# A nanobody against a Haliscomenobacter phosphopantetheine-binding protein

The target is a phosphopantetheine-binding protein from Haliscomenobacter, or possibly one domain of it.

Target sequence: MAKKSKWTAEDRIIELIAWELNIPSSRINPHTDLVDDLYLDSVDKDLLIAKLESQFGVFLNQEQAAKIDTVRDASYFLQQNAA

Starting nanobody (VHH): EVQLVESGGGLVQTGGSLRLSCTASGSIFSFYRIGWYRQVPGTQYELVAGIYSSGRIIYEDSVKGRFTISRDNAKNTLYLQMNSLKPEDTGMYYCAGNLLSTGEVSWGQGTQVTVSS

Predicted complex (target, then binder):
Amino acid sequence: MAKKSKWTAEDRIIELIAWELNIPSSRINPHTDLVDDLYLDSVDKDLLIAKLESQFGVFLNQEQAAKIDTVRDASYFLQQNAA
Amino acid sequence: EVQLVESGGGLVQTGGSLRLSCTASGSIFSFYRIGWYRQVPGTQYELVAGIYSSGRIIYEDSVKGRFTISRDNAKNTLYLQMNSLKPEDTGMYYCAGNLLSTGEVSWGQGTQVTVSS
């Protein structure tokens, strides 16, 4: 018995990443590493993060962006800065 | 506080070109990332192009190959050369960035770009 009663910021981020990379969202989870698991180079990663920032209406600084490795990391910093 | 002022918007036909300018009241290099954003009324802001302090440049997929971002250090000015314009490019274009030292965000007031068919 598994049920999903509500969407989270992580769920939204997973869907956005899946859409952007043209892969099934079922292949992404909060522990997915953007570089190691999705094989993004540094430019691809920066562009993806910038697109997520636009969807959440935030600007991450250099220190925050440097700490994003996984989907969960992205969710944490995007939510924290969205006020 | 660094102020940003955009100019160069206007009305242009499909296939035309425009060059946007964004002049900063301080050094354009004081930003971690500075770039161009656009908004069609009723939508969220969309990143168009950006330059990071490292010199790395990013472009939204829909403008890649048609738009070129650049900067002039002596004039503290960021540019967006927009070629092969399409009606979909219509919107209010903003220059925006966050300061490397504080993370504070600066936004310009915007310049309207309207592309007619």

The site covers a helical stretch of the target from S42 to Q55, a loop carrying F59, L60 and N61, and the helical residues Q62 and A65. Numbering is sequential along each chain and follows no antibody scheme.

All structures and binding effects here come from computation, not measurement. Each variant applies its swaps to the nanobody that is best so far, the incumbent, and is compared with it.

## CDR3 and the target's F59 loop

G103Q+V105I changes two CDR3 residues: G103 grazes the target's N61, and V105 rests against its F59. The variant is a far poorer predicted binder, with no reliable pose. Both swaps add bulk and may crowd the loop, but their effects cannot be separated.

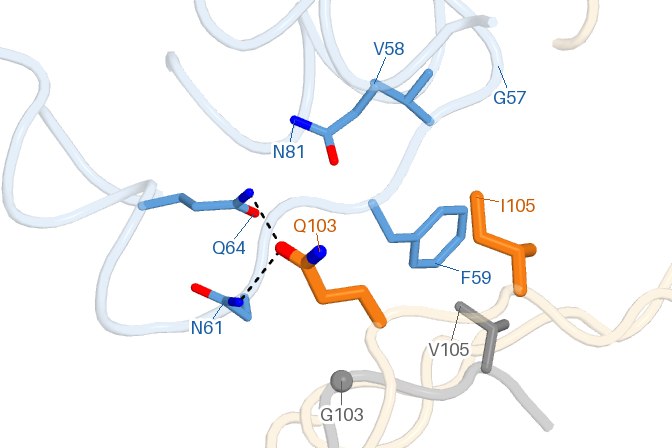
G103Q+V105I near the target's F59, N61 and Q64, with old side chains gray, new ones orange and target residues blue. In every panel, a dashed line is a polar contact in that particular model; the description keeps to bonds found in a majority of the models.

Y59T+N98I replaces the binder's Y59, which brushes the target's L47 from CDR2, and N98, which lies against the target's F59 and hydrogen-bonds to its L60 backbone. Predicted affinity is higher, and this becomes the incumbent. I98 gives up the hydrogen bond but packs on both F59 and N61. T59 still only brushes L47, while the binder's I58 gains contact with the target's D46. A hydrophobic side chain plausibly suits the aromatic ring of F59, though either swap could supply the gain.

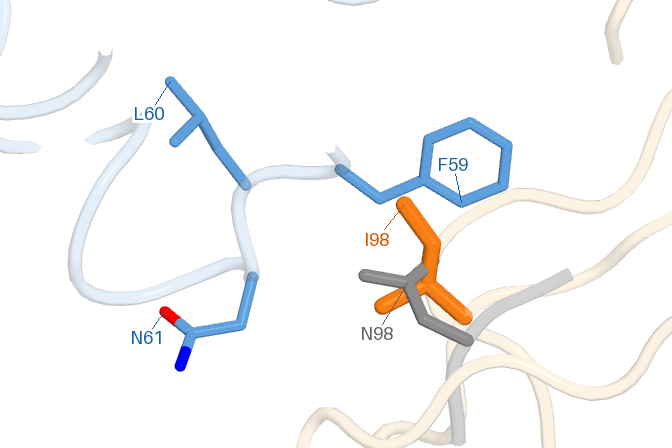
N98I beside the target's F59, L60 and N61.

E104A removes a CDR3 charge that has no lasting contact with the target. The swap is predicted to be harmless but no real help, so E104 stays. Alanine makes no steady contact either, which probably explains the indifference.

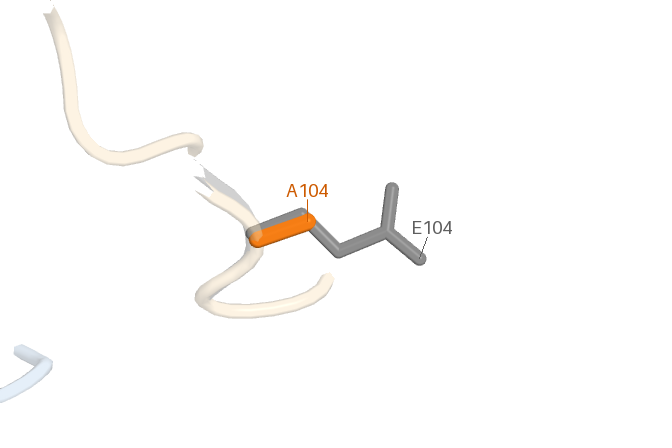
E104A, with no target residue close enough to draw.

Y32F+I98V takes the hydroxyl from CDR1's Y32, which packs on the target's N61 and Q62, and shortens I98, which touches its F59 and N61. Predicted affinity is much lower, and the complex has no dependable model. Valine may underfill the space at the loop, or the hydroxyl may matter.

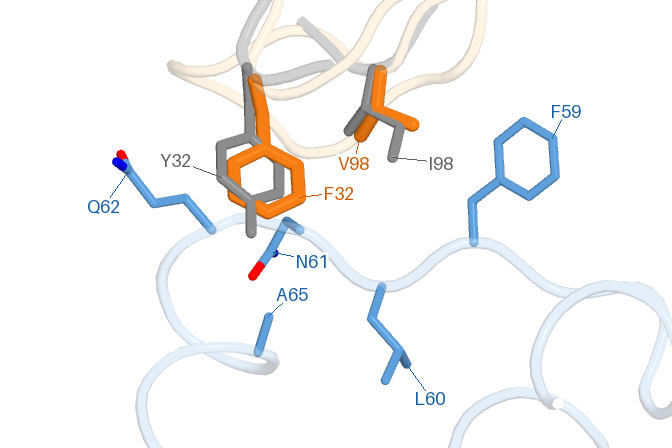
Y32F+I98V laid onto the incumbent's pose, near the target's F59, N61 and Q62.

T59E+I98F puts a charge at the binder's light contact with the target's L47, and a ring where I98 meets the target's loop. The pair is predicted to be very harmful, leaving the placement uncertain. Phenylalanine may be too large, or glutamate may be unwelcome near the target's acidic D46.

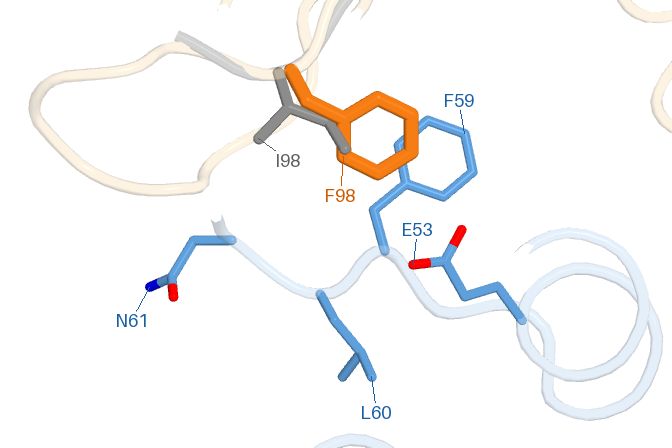
I98F laid onto the incumbent's pose, near the target's E53, F59 and N61.

## CDR1 and the target's E53, N61 and Q62

Y32D+R33N replaces both the ring against the target's N61 and Q62 and the arginine that forms a salt bridge with its E53. This is a much poorer predicted binder, with no convincing pose. Trading a positive charge and a ring for an amide and an acid probably suits this acidic neighborhood badly.

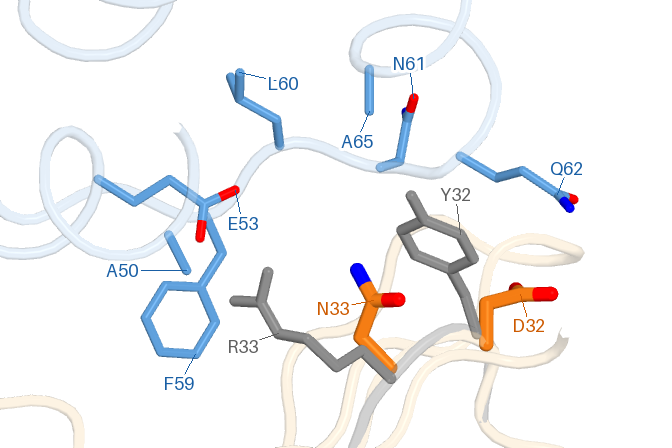
Y32D+R33N laid onto the incumbent's pose, near the target's E53, N61 and Q62.

Y32S alone exchanges the tyrosine on the target's N61 and Q62 for a small side chain that also has a hydroxyl. Predicted affinity falls sharply, and no clear binding mode emerges. A hydroxyl on so short a side chain apparently cannot replace the ring's packing surface.

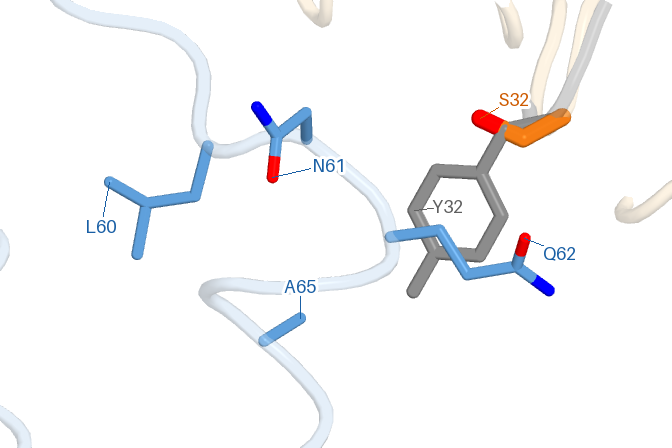
Y32S laid onto the incumbent's pose, near the target's N61, Q62 and A65.

Y32F+G103S alters that same tyrosine along with the glycine that skims the target's N61. The variant is a better predicted binder and takes over as incumbent. F32 keeps the contacts with N61 and Q62 and adds the target's A65, while S103 hydrogen-bonds to N61. A nonpolar ring edge should suit alanine's methyl group, and serine offers a polar partner with little bulk, so either may help. This also casts suspicion on I98V in the earlier Y32F+I98V, although S103 could be compensating here.

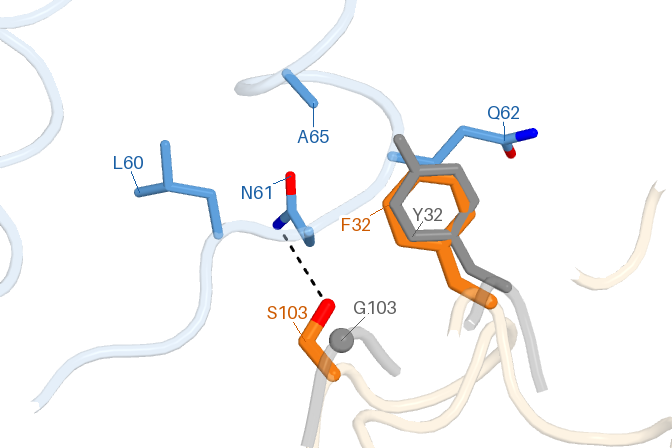
Y32F+G103S beside the target's N61, Q62 and A65.

## CDR2 on the helix, CDR1 and CDR3 at the loop

R56L+I58M changes two CDR2 contacts. R56 hydrogen-bonds to the target's S42, packs on V43 and forms a salt bridge with D46, while I58 lies against D46 and L47. Predicted affinity is far lower, and the nanobody cannot be placed with confidence. Leucine can make neither of arginine's polar interactions, a likely cost, though methionine may contribute.

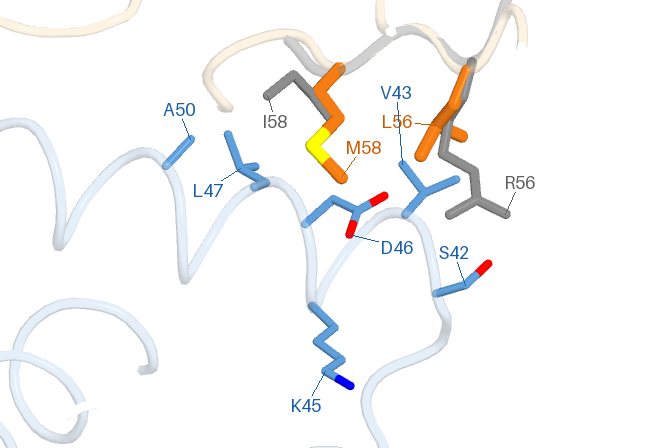
R56L+I58M laid onto the incumbent's pose, near the target's S42, V43, D46 and L47.

T59Q+V105I lengthens the binder's T59, in slight contact with the target's L47, and V105, which sits on the target's F59. The result is a far poorer predicted binder whose pose is unresolved. V105I has now accompanied two large losses, suggesting little room beside F59, but it is never tested alone.

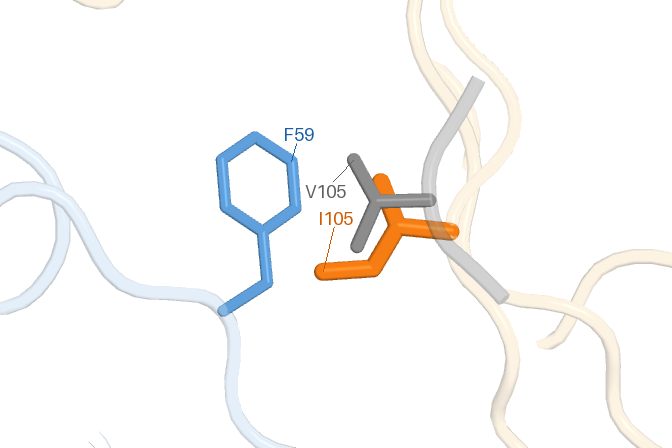
V105I beside the target's F59.

F32I+G97V replaces the ring on the target's N61, Q62 and A65, and adds a side chain at G97, which barely reaches the target's F59. Together they are predicted to be severely harmful, and no trustworthy complex results. Isoleucine may lack the ring's flat surface, or valine may crowd the base of CDR3.

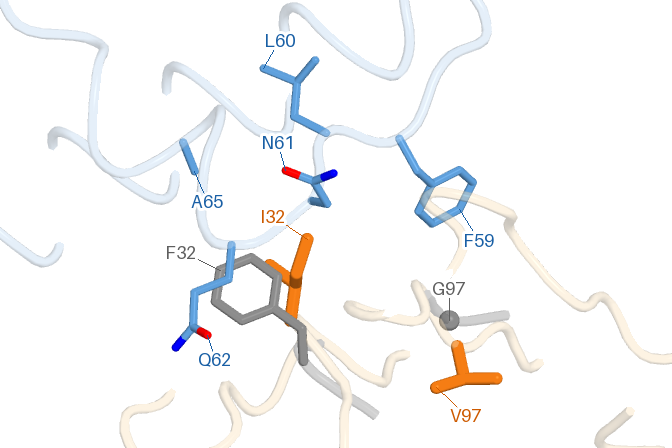
F32I+G97V laid onto the incumbent's pose, near the target's F59, N61, Q62 and A65.

F32N+R56I changes that ring and the arginine that engages the target's S42, V43 and D46. Predicted affinity drops steeply, with no settled pose. Ring packing and a salt bridge are removed together, so either loss could be responsible.

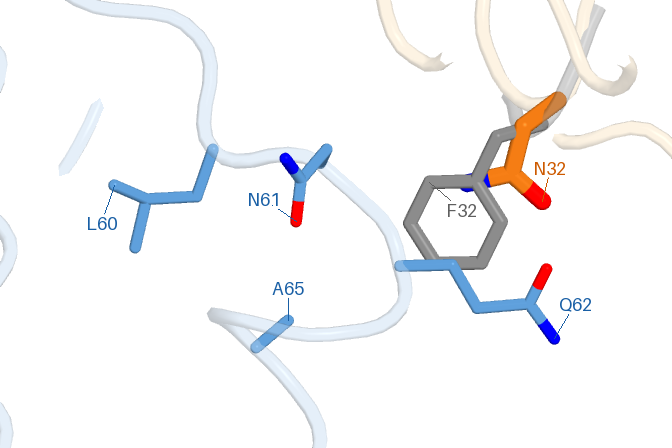
F32N beside the target's N61, Q62 and A65.

I98N restores the starting residue where isoleucine packs on the target's F59 and N61. This single swap is predicted to be very harmful, and the binding mode becomes uncertain. The incumbent therefore seems to rely on nonpolar packing here. The starting design does find a pose with N98, so the preference may depend on the other swaps carried forward.

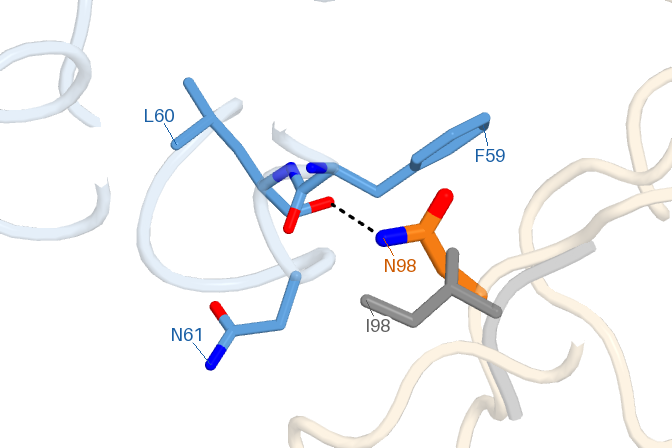
I98N beside the target's F59, L60 and N61.

F32K+R56F puts a positive charge in place of the ring on the target's N61, Q62 and A65, and a ring in place of the charge at its D46. The variant is a much poorer predicted binder and lacks a credible pose. Flexible lysine probably packs less well, and phenylalanine cannot form the salt bridge.

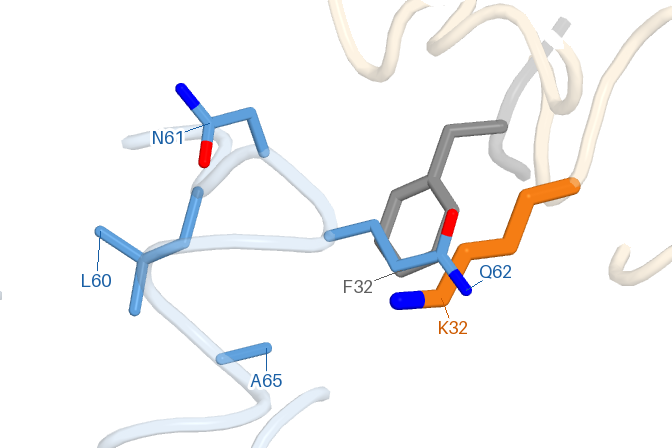
F32K beside the target's N61, Q62 and A65.

Y52F+I57V trims two CDR2 residues: Y52 packs on the target's D46, and I57 just brushes its V43. Predicted affinity is far lower, with no reliable placement. The contacts do not explain so large a loss, since Y52 shows no hydrogen bond and I57 is marginal.

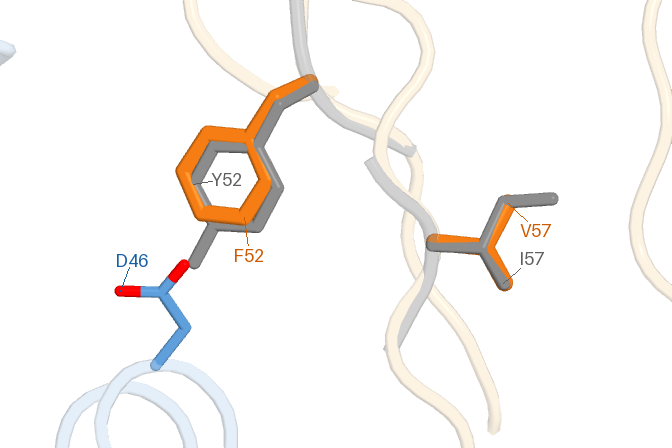
Y52F+I57V laid onto the incumbent's pose, near the target's D46.

## CDR1 and its surroundings

F32G removes the whole side chain that lies against the target's N61, Q62 and A65. It is predicted to be highly harmful, and the model finds no firm pose. As with serine, the likely cause is lost ring packing, perhaps compounded by a more flexible CDR1.

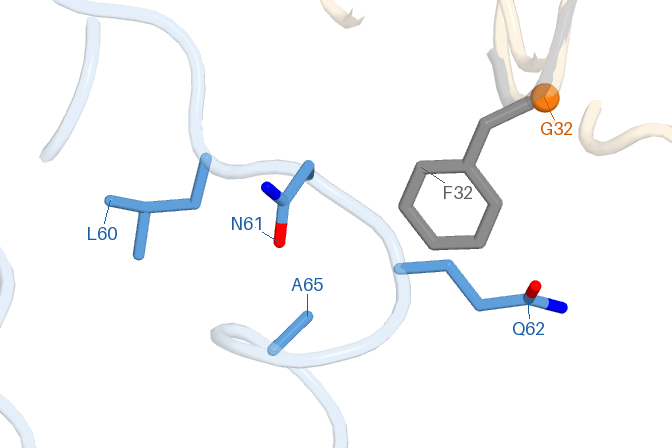
F32G laid onto the incumbent's pose, near the target's N61, Q62 and A65.

F32Y+I98E returns tyrosine to that patch and puts an acid where I98 meets the target's F59 and N61. This is a far poorer predicted binder, without a well-defined complex. Earlier incumbents accommodate tyrosine, so a charge against F59 is the likelier cause.

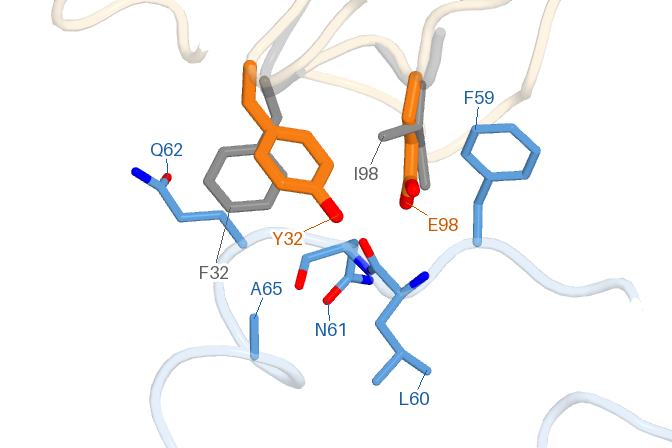
F32Y+I98E laid onto the incumbent's pose, near the target's F59, N61 and Q62.

F29S replaces a CDR1 phenylalanine that has no steady contact with the target. Predicted affinity is higher, and the variant becomes the incumbent. S29 makes no steady contact either, so the contacts do not account for the gain. An indirect effect on the shape of CDR1 is possible.

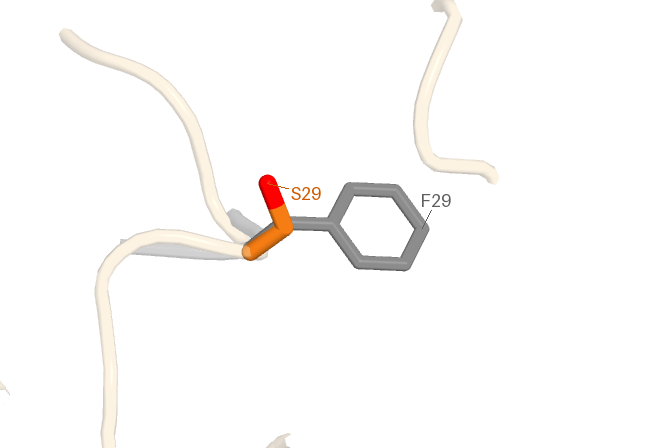
F29S, with no target residue close enough to draw.

## The whole interface

The best design carries F29S+Y32F+Y59T+N98I+G103S. It is a far better predicted binder than the start, and its interface is modelled with confidence.

Final sequence: EVQLVESGGGLVQTGGSLRLSCTASGSISSFFRIGWYRQVPGTQYELVAGIYSSGRIITEDSVKGRFTISRDNAKNTLYLQMNSLKPEDTGMYYCAGILLSTSEVSWGQGTQVTVSS

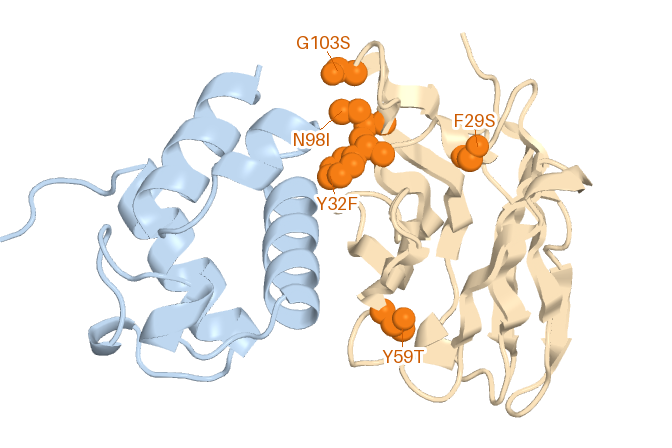
The final complex, with the target pale blue, the binder pale orange and side chains that differ from the start as orange spheres.

## What the target wants

Around the target's F59, the predictions favor close, largely nonpolar packing from the binder's Y37, I98, V105 and W107. Isoleucine is the preferred residue tried at 98: asparagine alone is predicted to be very harmful, as are pairs containing valine, phenylalanine or glutamate there.

At the target's N61, Q62 and A65, they favor an aromatic ring at binder position 32, with serine and glycine as poor substitutes. In the best design F32 is joined by S103, hydrogen-bonded to N61, and L100, packed on Q62. Away from the contacts, serine is favored over phenylalanine at 29.

Along the helix, the modelled interface pairs charges: binder R33 with target E53, R56 with D46, and E60 with K51. The binder's Y52 and I58 add packing at D46, and I58 also at L47.

The predictions argue against removing either arginine, trimming Y52 and I57, or enlarging G97 or V105, although these cautions rest only on paired swaps.